# Nanobody mutations against a DUF2283 domain-containing protein

Target, a DUF2283 domain-containing protein: MHTYRRVRLTPSKEVIVVEENEPINPPDLEMWAVYNPKGERVGLYLSDEEAAAECLDRTKKAKKFQNGVKATKAKKKK

Starting nanobody, numbered sequentially along the chain: QVQLQESGGGLEQAGDSLRLSCAASGLTGINLAIGWFRQAPGKEREFVAYIIMSGGRTYYTNSVKGRFTISRDNAKNTVYLQMNSLKPEDTAVYYCARYDLDTSSDENDFEVYWGQGTQVTVSS

Predicted starting complex, target first:
């Protein structure tokens, strides 16, 4: 499952996970980061809604790829 | 290659106005925000103003609120800093910085690009 976290982006290119209610002040940019099941960051988004939608989409695509691999293996066996 | 070029700096008297420009070329990513920073001699670089592209929200450091205005010309890929009621303490090298999403891969990651800076000097 992909997940998403609230982060702050610094002018030094740092991405720092922040607490749910932590204030984020300029010059930092509030963003939301999407993480894959291995815990690697795979995307940055300006809103939690965008990150949640992308998290869902990437999870769906990962399931579709697995199902495609299963379907291909089934064809081969037949 | 990304190139950010500031322009519009100069020598001004206190109370004068000045408009800085930050023009970008060679960018292929998605622009998240553009801002201005400044660095006075012997001091650390400090935030001045930025604009978030999504929604157009603007933010200013307290010392420039009411005097400086950041704006964007969408057609020209250019951001401006209108600096009114200049004070000697505004003397600094002004840098633009651009926060971009790098879309060259499947993973949206960010880049921060900096211009070379433009000198603003305000005398009493």

All structures and binding outcomes here came from computation rather than experiment.

## F110V

Binder F110, in CDR3, lay against target strand residues L9, K13, E14 and V15. Predicted affinity decreased sharply with F110V, and the variant could not be docked reliably. Valine probably covered too little of the surface spanned by the ring.

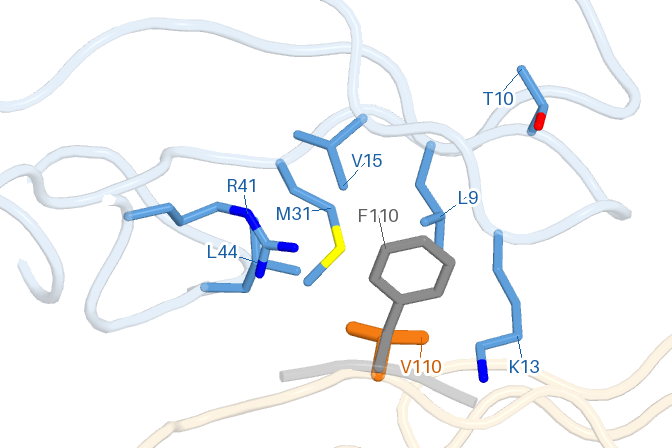
F110V near target L9, K13, V15 and L44, with the old side chain gray, the new one orange and target residues blue. Dashes in these pictures mark polar contacts in a single prediction; the text follows the consensus of the predictions, so the two can differ.

## L32I + Y59I + E111K

Binder L32 (CDR1) contacted target L29 and M31, binder Y59 (CDR2) rested on target P26, and binder E111 (CDR3) formed a salt bridge with target K13. The combination came out far behind in the prediction, with no dependable binding geometry. Placing lysine opposite lysine may have caused repulsion, although no mutation was isolated.

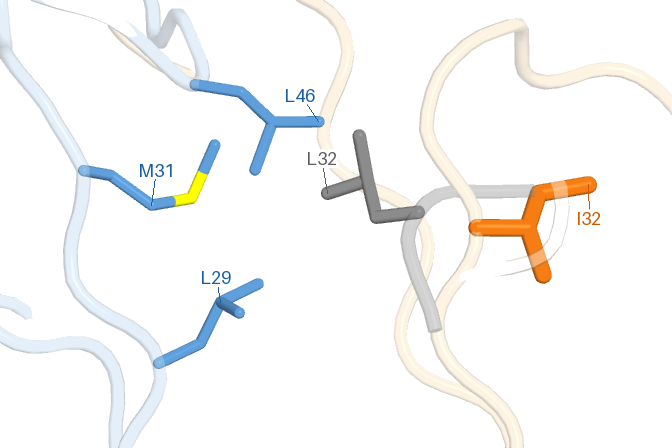
L32I, overlaid on the earlier pose, near target L29, M31 and L46.

## I52L

Binder I52, in CDR2, sat against target L29. I52L was predicted to boost binding and became the running best.

The leucine only grazed target L29, which binder A33 now contacted. In CDR3, binder N108 gained a hydrogen bond to the backbone of target L44, while binder F110 lost touch with target V15. Moving the side-chain branch away from the backbone may have let the binder settle differently, with the benefit arising elsewhere.

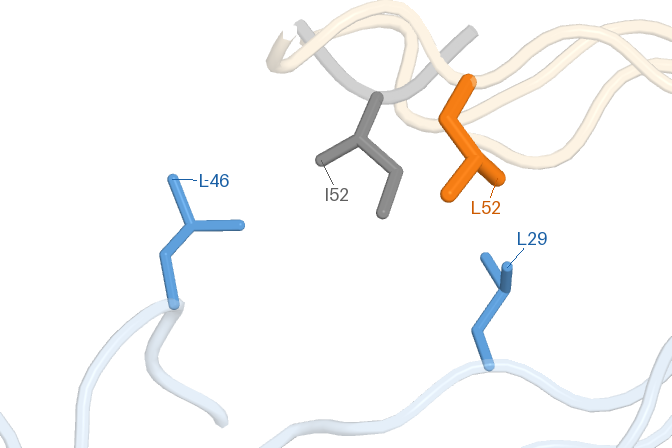
I52L beside target L29 and L46.

## E111P

Binder E111 still paired with target K13. The calculation strongly disfavored E111P and left its placement uncertain. Proline removes the negative charge and constrains the backbone, and either effect could have unsettled CDR3.

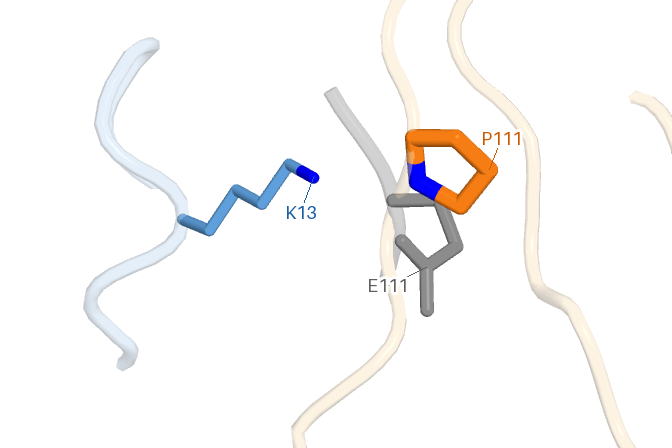
E111P beside target K13.

## V112T

Binder V112, late in CDR3, contacted target P11 and K13. V112T was predicted to diminish binding greatly, and no trustworthy pose emerged. Threonine resembles valine in shape, so the likely cost was a polar hydroxyl against a nonpolar surface.

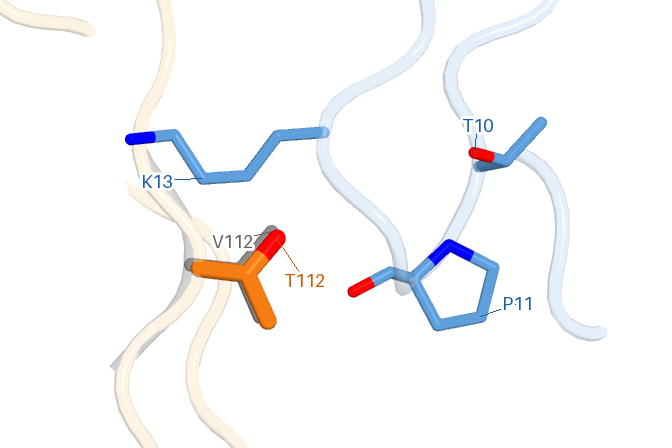
V112T, overlaid on the earlier pose, near target T10, P11 and K13.

## L32F + L52Y + D109T

Binder L32 lay on target L29 and M31, binder L52 brushed target L29, and binder D109 (CDR3) formed a salt bridge with target R41. Predicted affinity decreased steeply, leaving the complex poorly defined. The added rings may have crowded target L29, or the lost charge may have mattered.

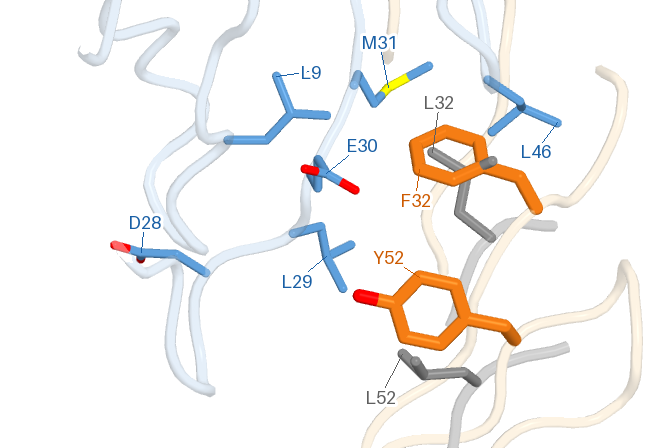
L32F and L52Y near target D28, L29, M31 and L46.

## Y99M

Binder Y99, in CDR3, hydrogen-bonded to the backbone of target P27 and leaned on target L29. Y99M came out far behind the running best in the prediction and lacked a reliable pose. Flexible methionine probably could not replace a rigid ring carrying a hydrogen-bond donor.

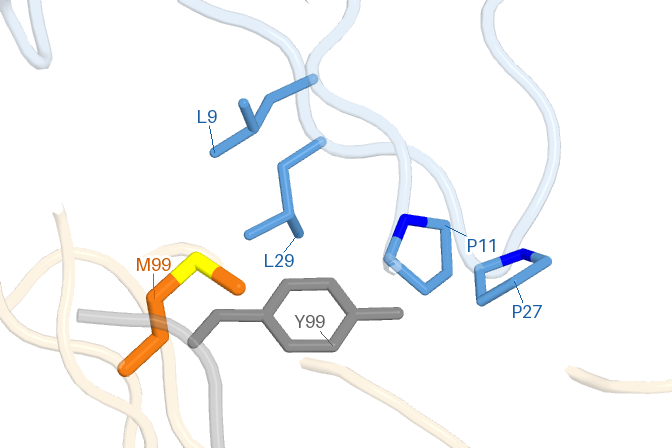
Y99M near target L9, P11, P27 and L29.

## L101F

Binder L101, in CDR3, made only light contact with target M31 and L44. L101F was heavily disfavored by the calculation, which could not place it with confidence. Those light contacts explained little, though the ring may have been too bulky for the space.

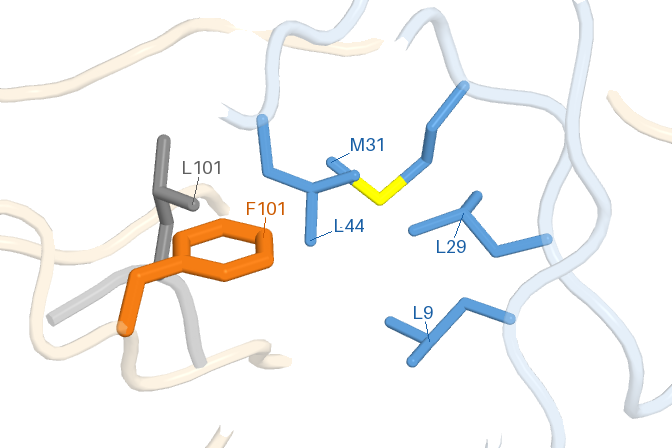
L101F near target L9, L29, M31 and L44.

## Y50N

Binder Y50, in CDR2, lay across target P26, P27 and L29 and hydrogen-bonded to the backbone of target D28. Y50N was predicted to diminish binding substantially.

The asparagine merely skimmed target P27. Farther away, binder E107 lost contact with target V42, and binder N108 lost its backbone pairing with target L44. The shorter side chain apparently could not cover the proline loop, and the disturbance seemed to spread to CDR3.

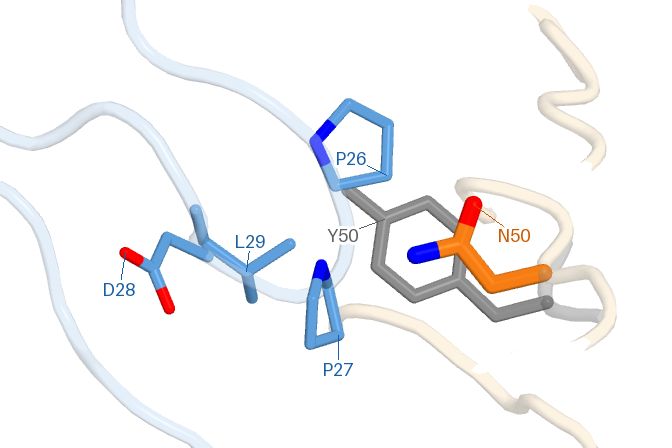
Y50N beside target P26, P27, D28 and L29.

## Y99F + N108V + V112K

Binder Y99 bonded to the backbone of target P27 and touched target L29. Binder N108 lay against target L44 and hydrogen-bonded to its backbone, while binder V112 met target P11 and K13. The calculation strongly disfavored this variant and gave no credible arrangement. Lost side-chain hydrogen bonding or a positive charge near target K13 could each have contributed.

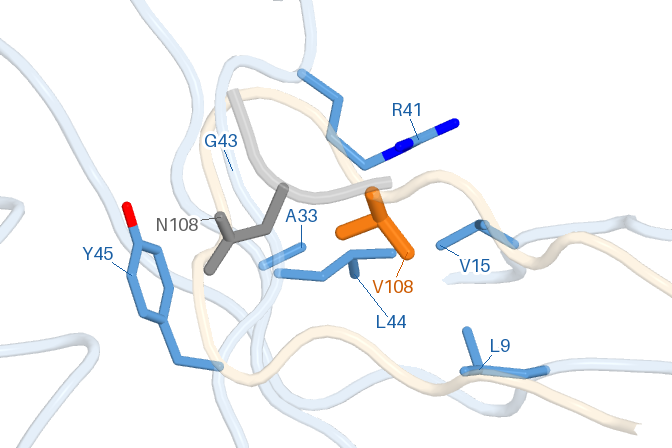
N108V, overlaid on the earlier pose, near target R41, G43, L44 and Y45.

## A33Y

Binder A33, in CDR1, touched target L29. With A33Y, predicted affinity decreased markedly and the binder's position became uncertain. A site close enough for a methyl group to reach the target probably had no room for tyrosine.

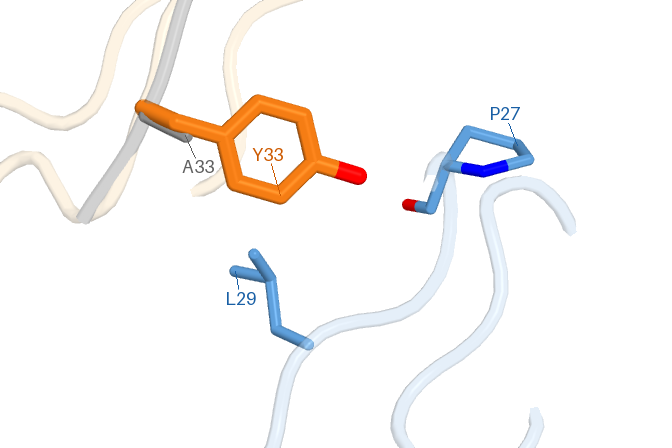
A33Y, overlaid on the earlier pose, near target P27 and L29.

## L32R + Y59D + D106T

Binder L32 contacted target L29 and M31, binder Y59 covered target P26, and binder D106 (CDR3) grazed R58 in the target helix. The variant came out far behind in the prediction, without a settled pose. Introducing charges at nonpolar contacts was a plausible cause, though the mutations were not separated.

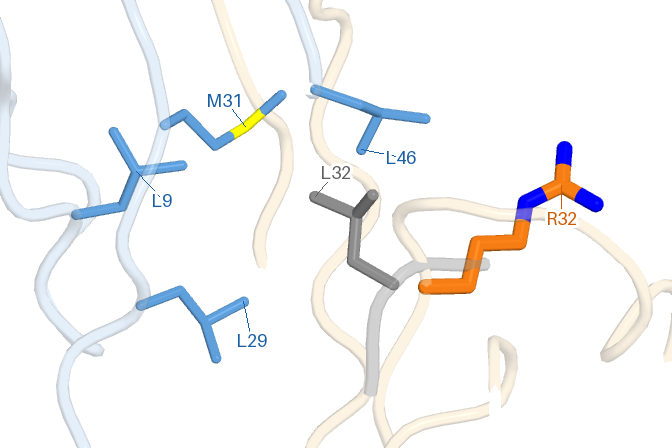
L32R, overlaid on the earlier pose, near target L29, M31 and L46.

## L32M + E107V + F110N

Binder L32 rested on target L29 and M31, binder E107 (CDR3) on target V42, and binder F110 on target L9 and K13. Together the mutations were predicted to diminish binding severely, and docking was inconclusive. Losing the ring at binder position 110 may have sufficed, as with F110V, but the other changes could have contributed.

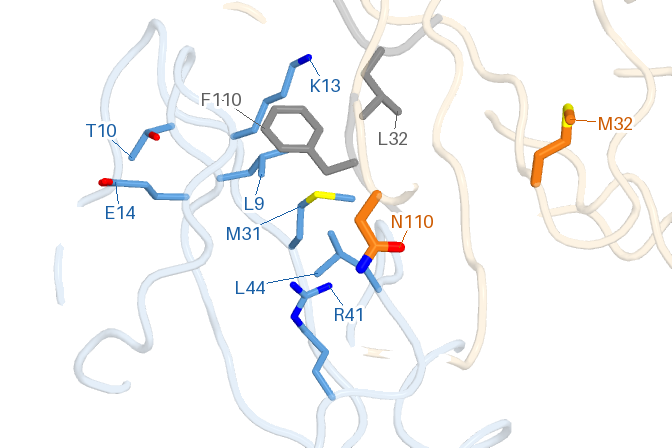
F110N and L32M near target L9, K13, M31 and L44.

## L101D + E107I + E111Y

Binder L101 lightly touched target M31 and L44, binder E107 contacted target V42, and binder E111 paired with target K13. Predicted affinity decreased by a wide margin, with no well-defined complex. The variant put a carboxylate beside hydrophobic residues and removed a salt-bridge partner, and either may have been costly.

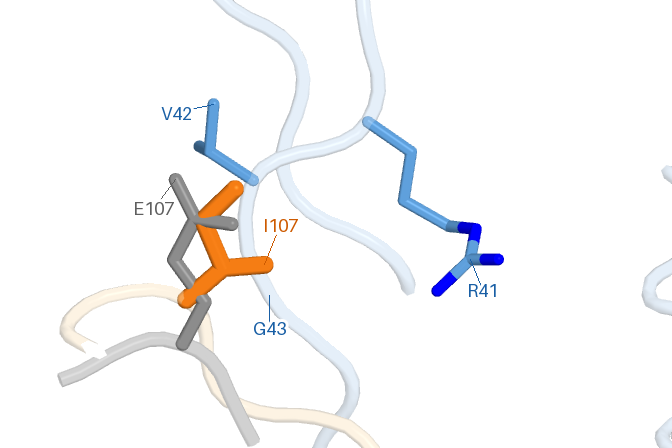
E107I beside target R41, V42 and G43.

## Y50F + Y99F + V112P

Binder Y50 and Y99 lay along the target's P26 to L29 stretch, hydrogen-bonding to the backbones of target D28 and P27, respectively. Binder V112 touched target P11 and K13. The calculation disfavored the combination strongly and found no convincing pose. Both rings remained, which suggested that the hydroxyls mattered, but the proline was an equally possible cause.

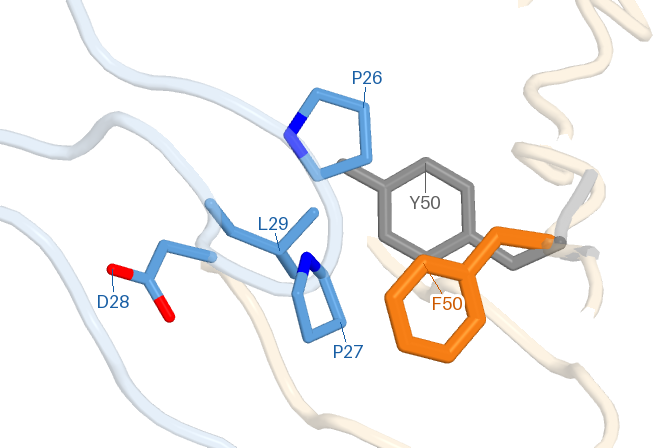
Y50F, overlaid on the earlier pose, near target P26, P27, D28 and L29.

## Y59V + E107R + N108S

Binder Y59 rested on target P26 and binder E107 on target V42, while binder N108 contacted target L44 and paired with its backbone. This variant came out ahead in the prediction and became the running best, retaining I52L.

Binder V59 kept the contact with target P26. Binder R107 took over the hydrogen bonding to the backbone of target L44 and lay against target Y45. Binder S108 touched target V42 and bonded to target R41 through its own backbone, while binder F110 gained contacts with target E14, V15 and L44.

CDR3 thus appeared to shift by a residue along the target strand, perhaps seating F110 more fully. No single mutation could be credited.

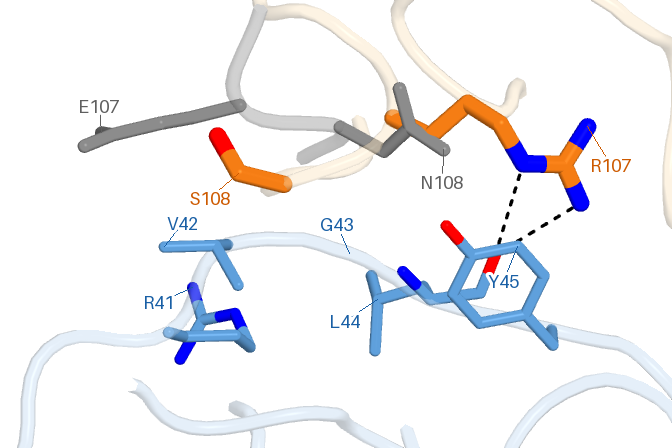
N108S and E107R near target R41, V42, L44 and Y45, with the old binder overlaid on the new pose.

## S108Q

Binder S108 contacted target V42 and made a backbone hydrogen bond to target R41. S108Q was predicted to diminish binding considerably.

The glutamine only brushed target R41 through L44. Binder R107 lost its hydrogen bonds to target L44, and binder Y99 lost a contact with target P11. The longer side chain probably pushed the shifted loop off the strand.

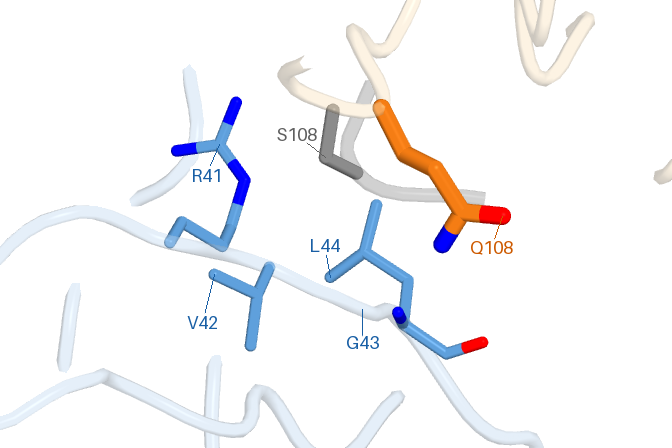
S108Q beside target R41, V42, G43 and L44.

## A33P + Y50K + V112L

Binder A33 touched target L29, and binder V112 touched target P11. Binder Y50 contacted target P27 and L29 and bonded to the backbone of target D28. Predicted affinity decreased sharply, and the pose could not be established. Losing the tyrosine was a likely factor given Y50N, although proline or the larger leucine may also have distorted the fit.

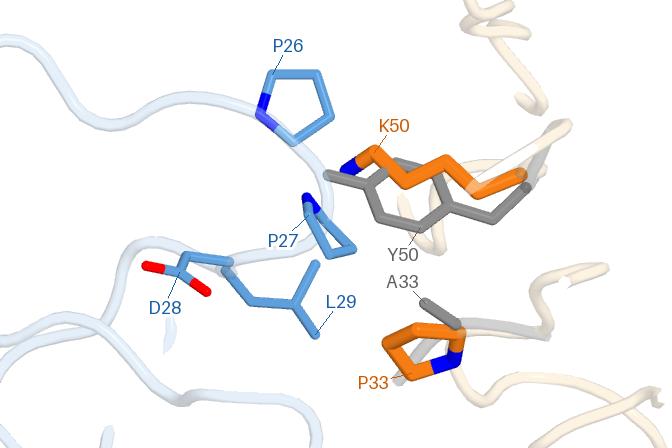
Y50K and A33P, overlaid on the earlier pose, near target P26, P27, D28 and L29.

## A33L + L101I + S108V

Binder A33 met target L29, binder L101 met target L44, and binder S108 engaged target R41 and V42. The variant came out far behind in the prediction and had no dependable placement. Extra bulk at binder positions 33 and 108 would be consistent with A33Y and S108Q, though the individual effects remained unknown.

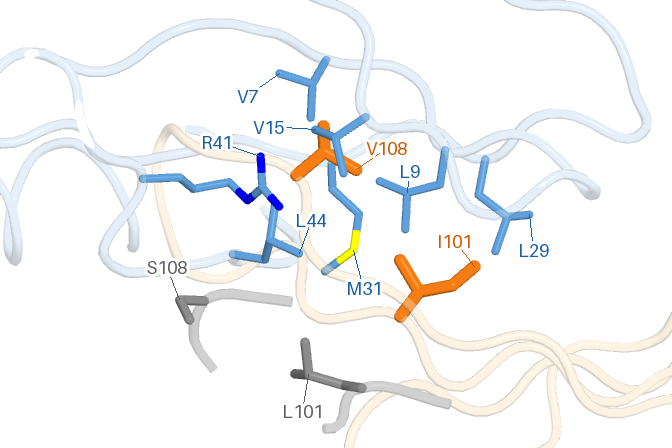
S108V and L101I, overlaid on the earlier pose, near target L29, M31, R41 and L44.

## Final design

The best design carried I52L + Y59V + E107R + N108S. The calculation favored it by a large margin over the starting nanobody, with moderate confidence in the modelled interface.

Final sequence: QVQLQESGGGLEQAGDSLRLSCAASGLTGINLAIGWFRQAPGKEREFVAYILMSGGRTVYTNSVKGRFTISRDNAKNTVYLQMNSLKPEDTAVYYCARYDLDTSSDRSDFEVYWGQGTQVTVSS

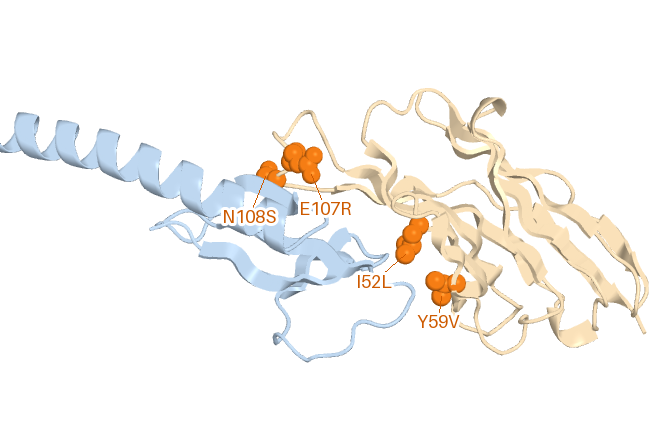
The final complex, with the target pale blue, the binder pale orange and side chains differing from the start as orange spheres.

## What the predictions favored for this target

Along the target's P26 to L29 stretch, the predictions favored tyrosines at binder positions 50 and 99, which combined ring contacts with hydrogen bonds to the target backbone. Beside target L29, they favored a small alanine at binder position 33 and leucine over isoleucine at 52. Valine at binder position 59 was enough to contact target P26. Binder framework residues F37, F47 and W114 covered target prolines but were never varied.

In CDR3, the calculation preferred aromatic F110 against target L9, K13 to V15 and L44, nonpolar V112 against target P11, and leucine over phenylalanine at 101. Acidic binder D109 and E111 paired with target K13, and D109 also with target R41. Binder R107 and a compact S108, introduced together with V59, supported backbone hydrogen bonding along the target's R41 to Y45 segment.

The predictions argued against removing the rings at binder positions 50, 99 and 110, enlarging A33, L101 or S108, making V112 polar, or placing proline at 111. Every replacement of binder L32 or D109 was also disfavored, but only in combinations, so the needs of those positions remained less certain.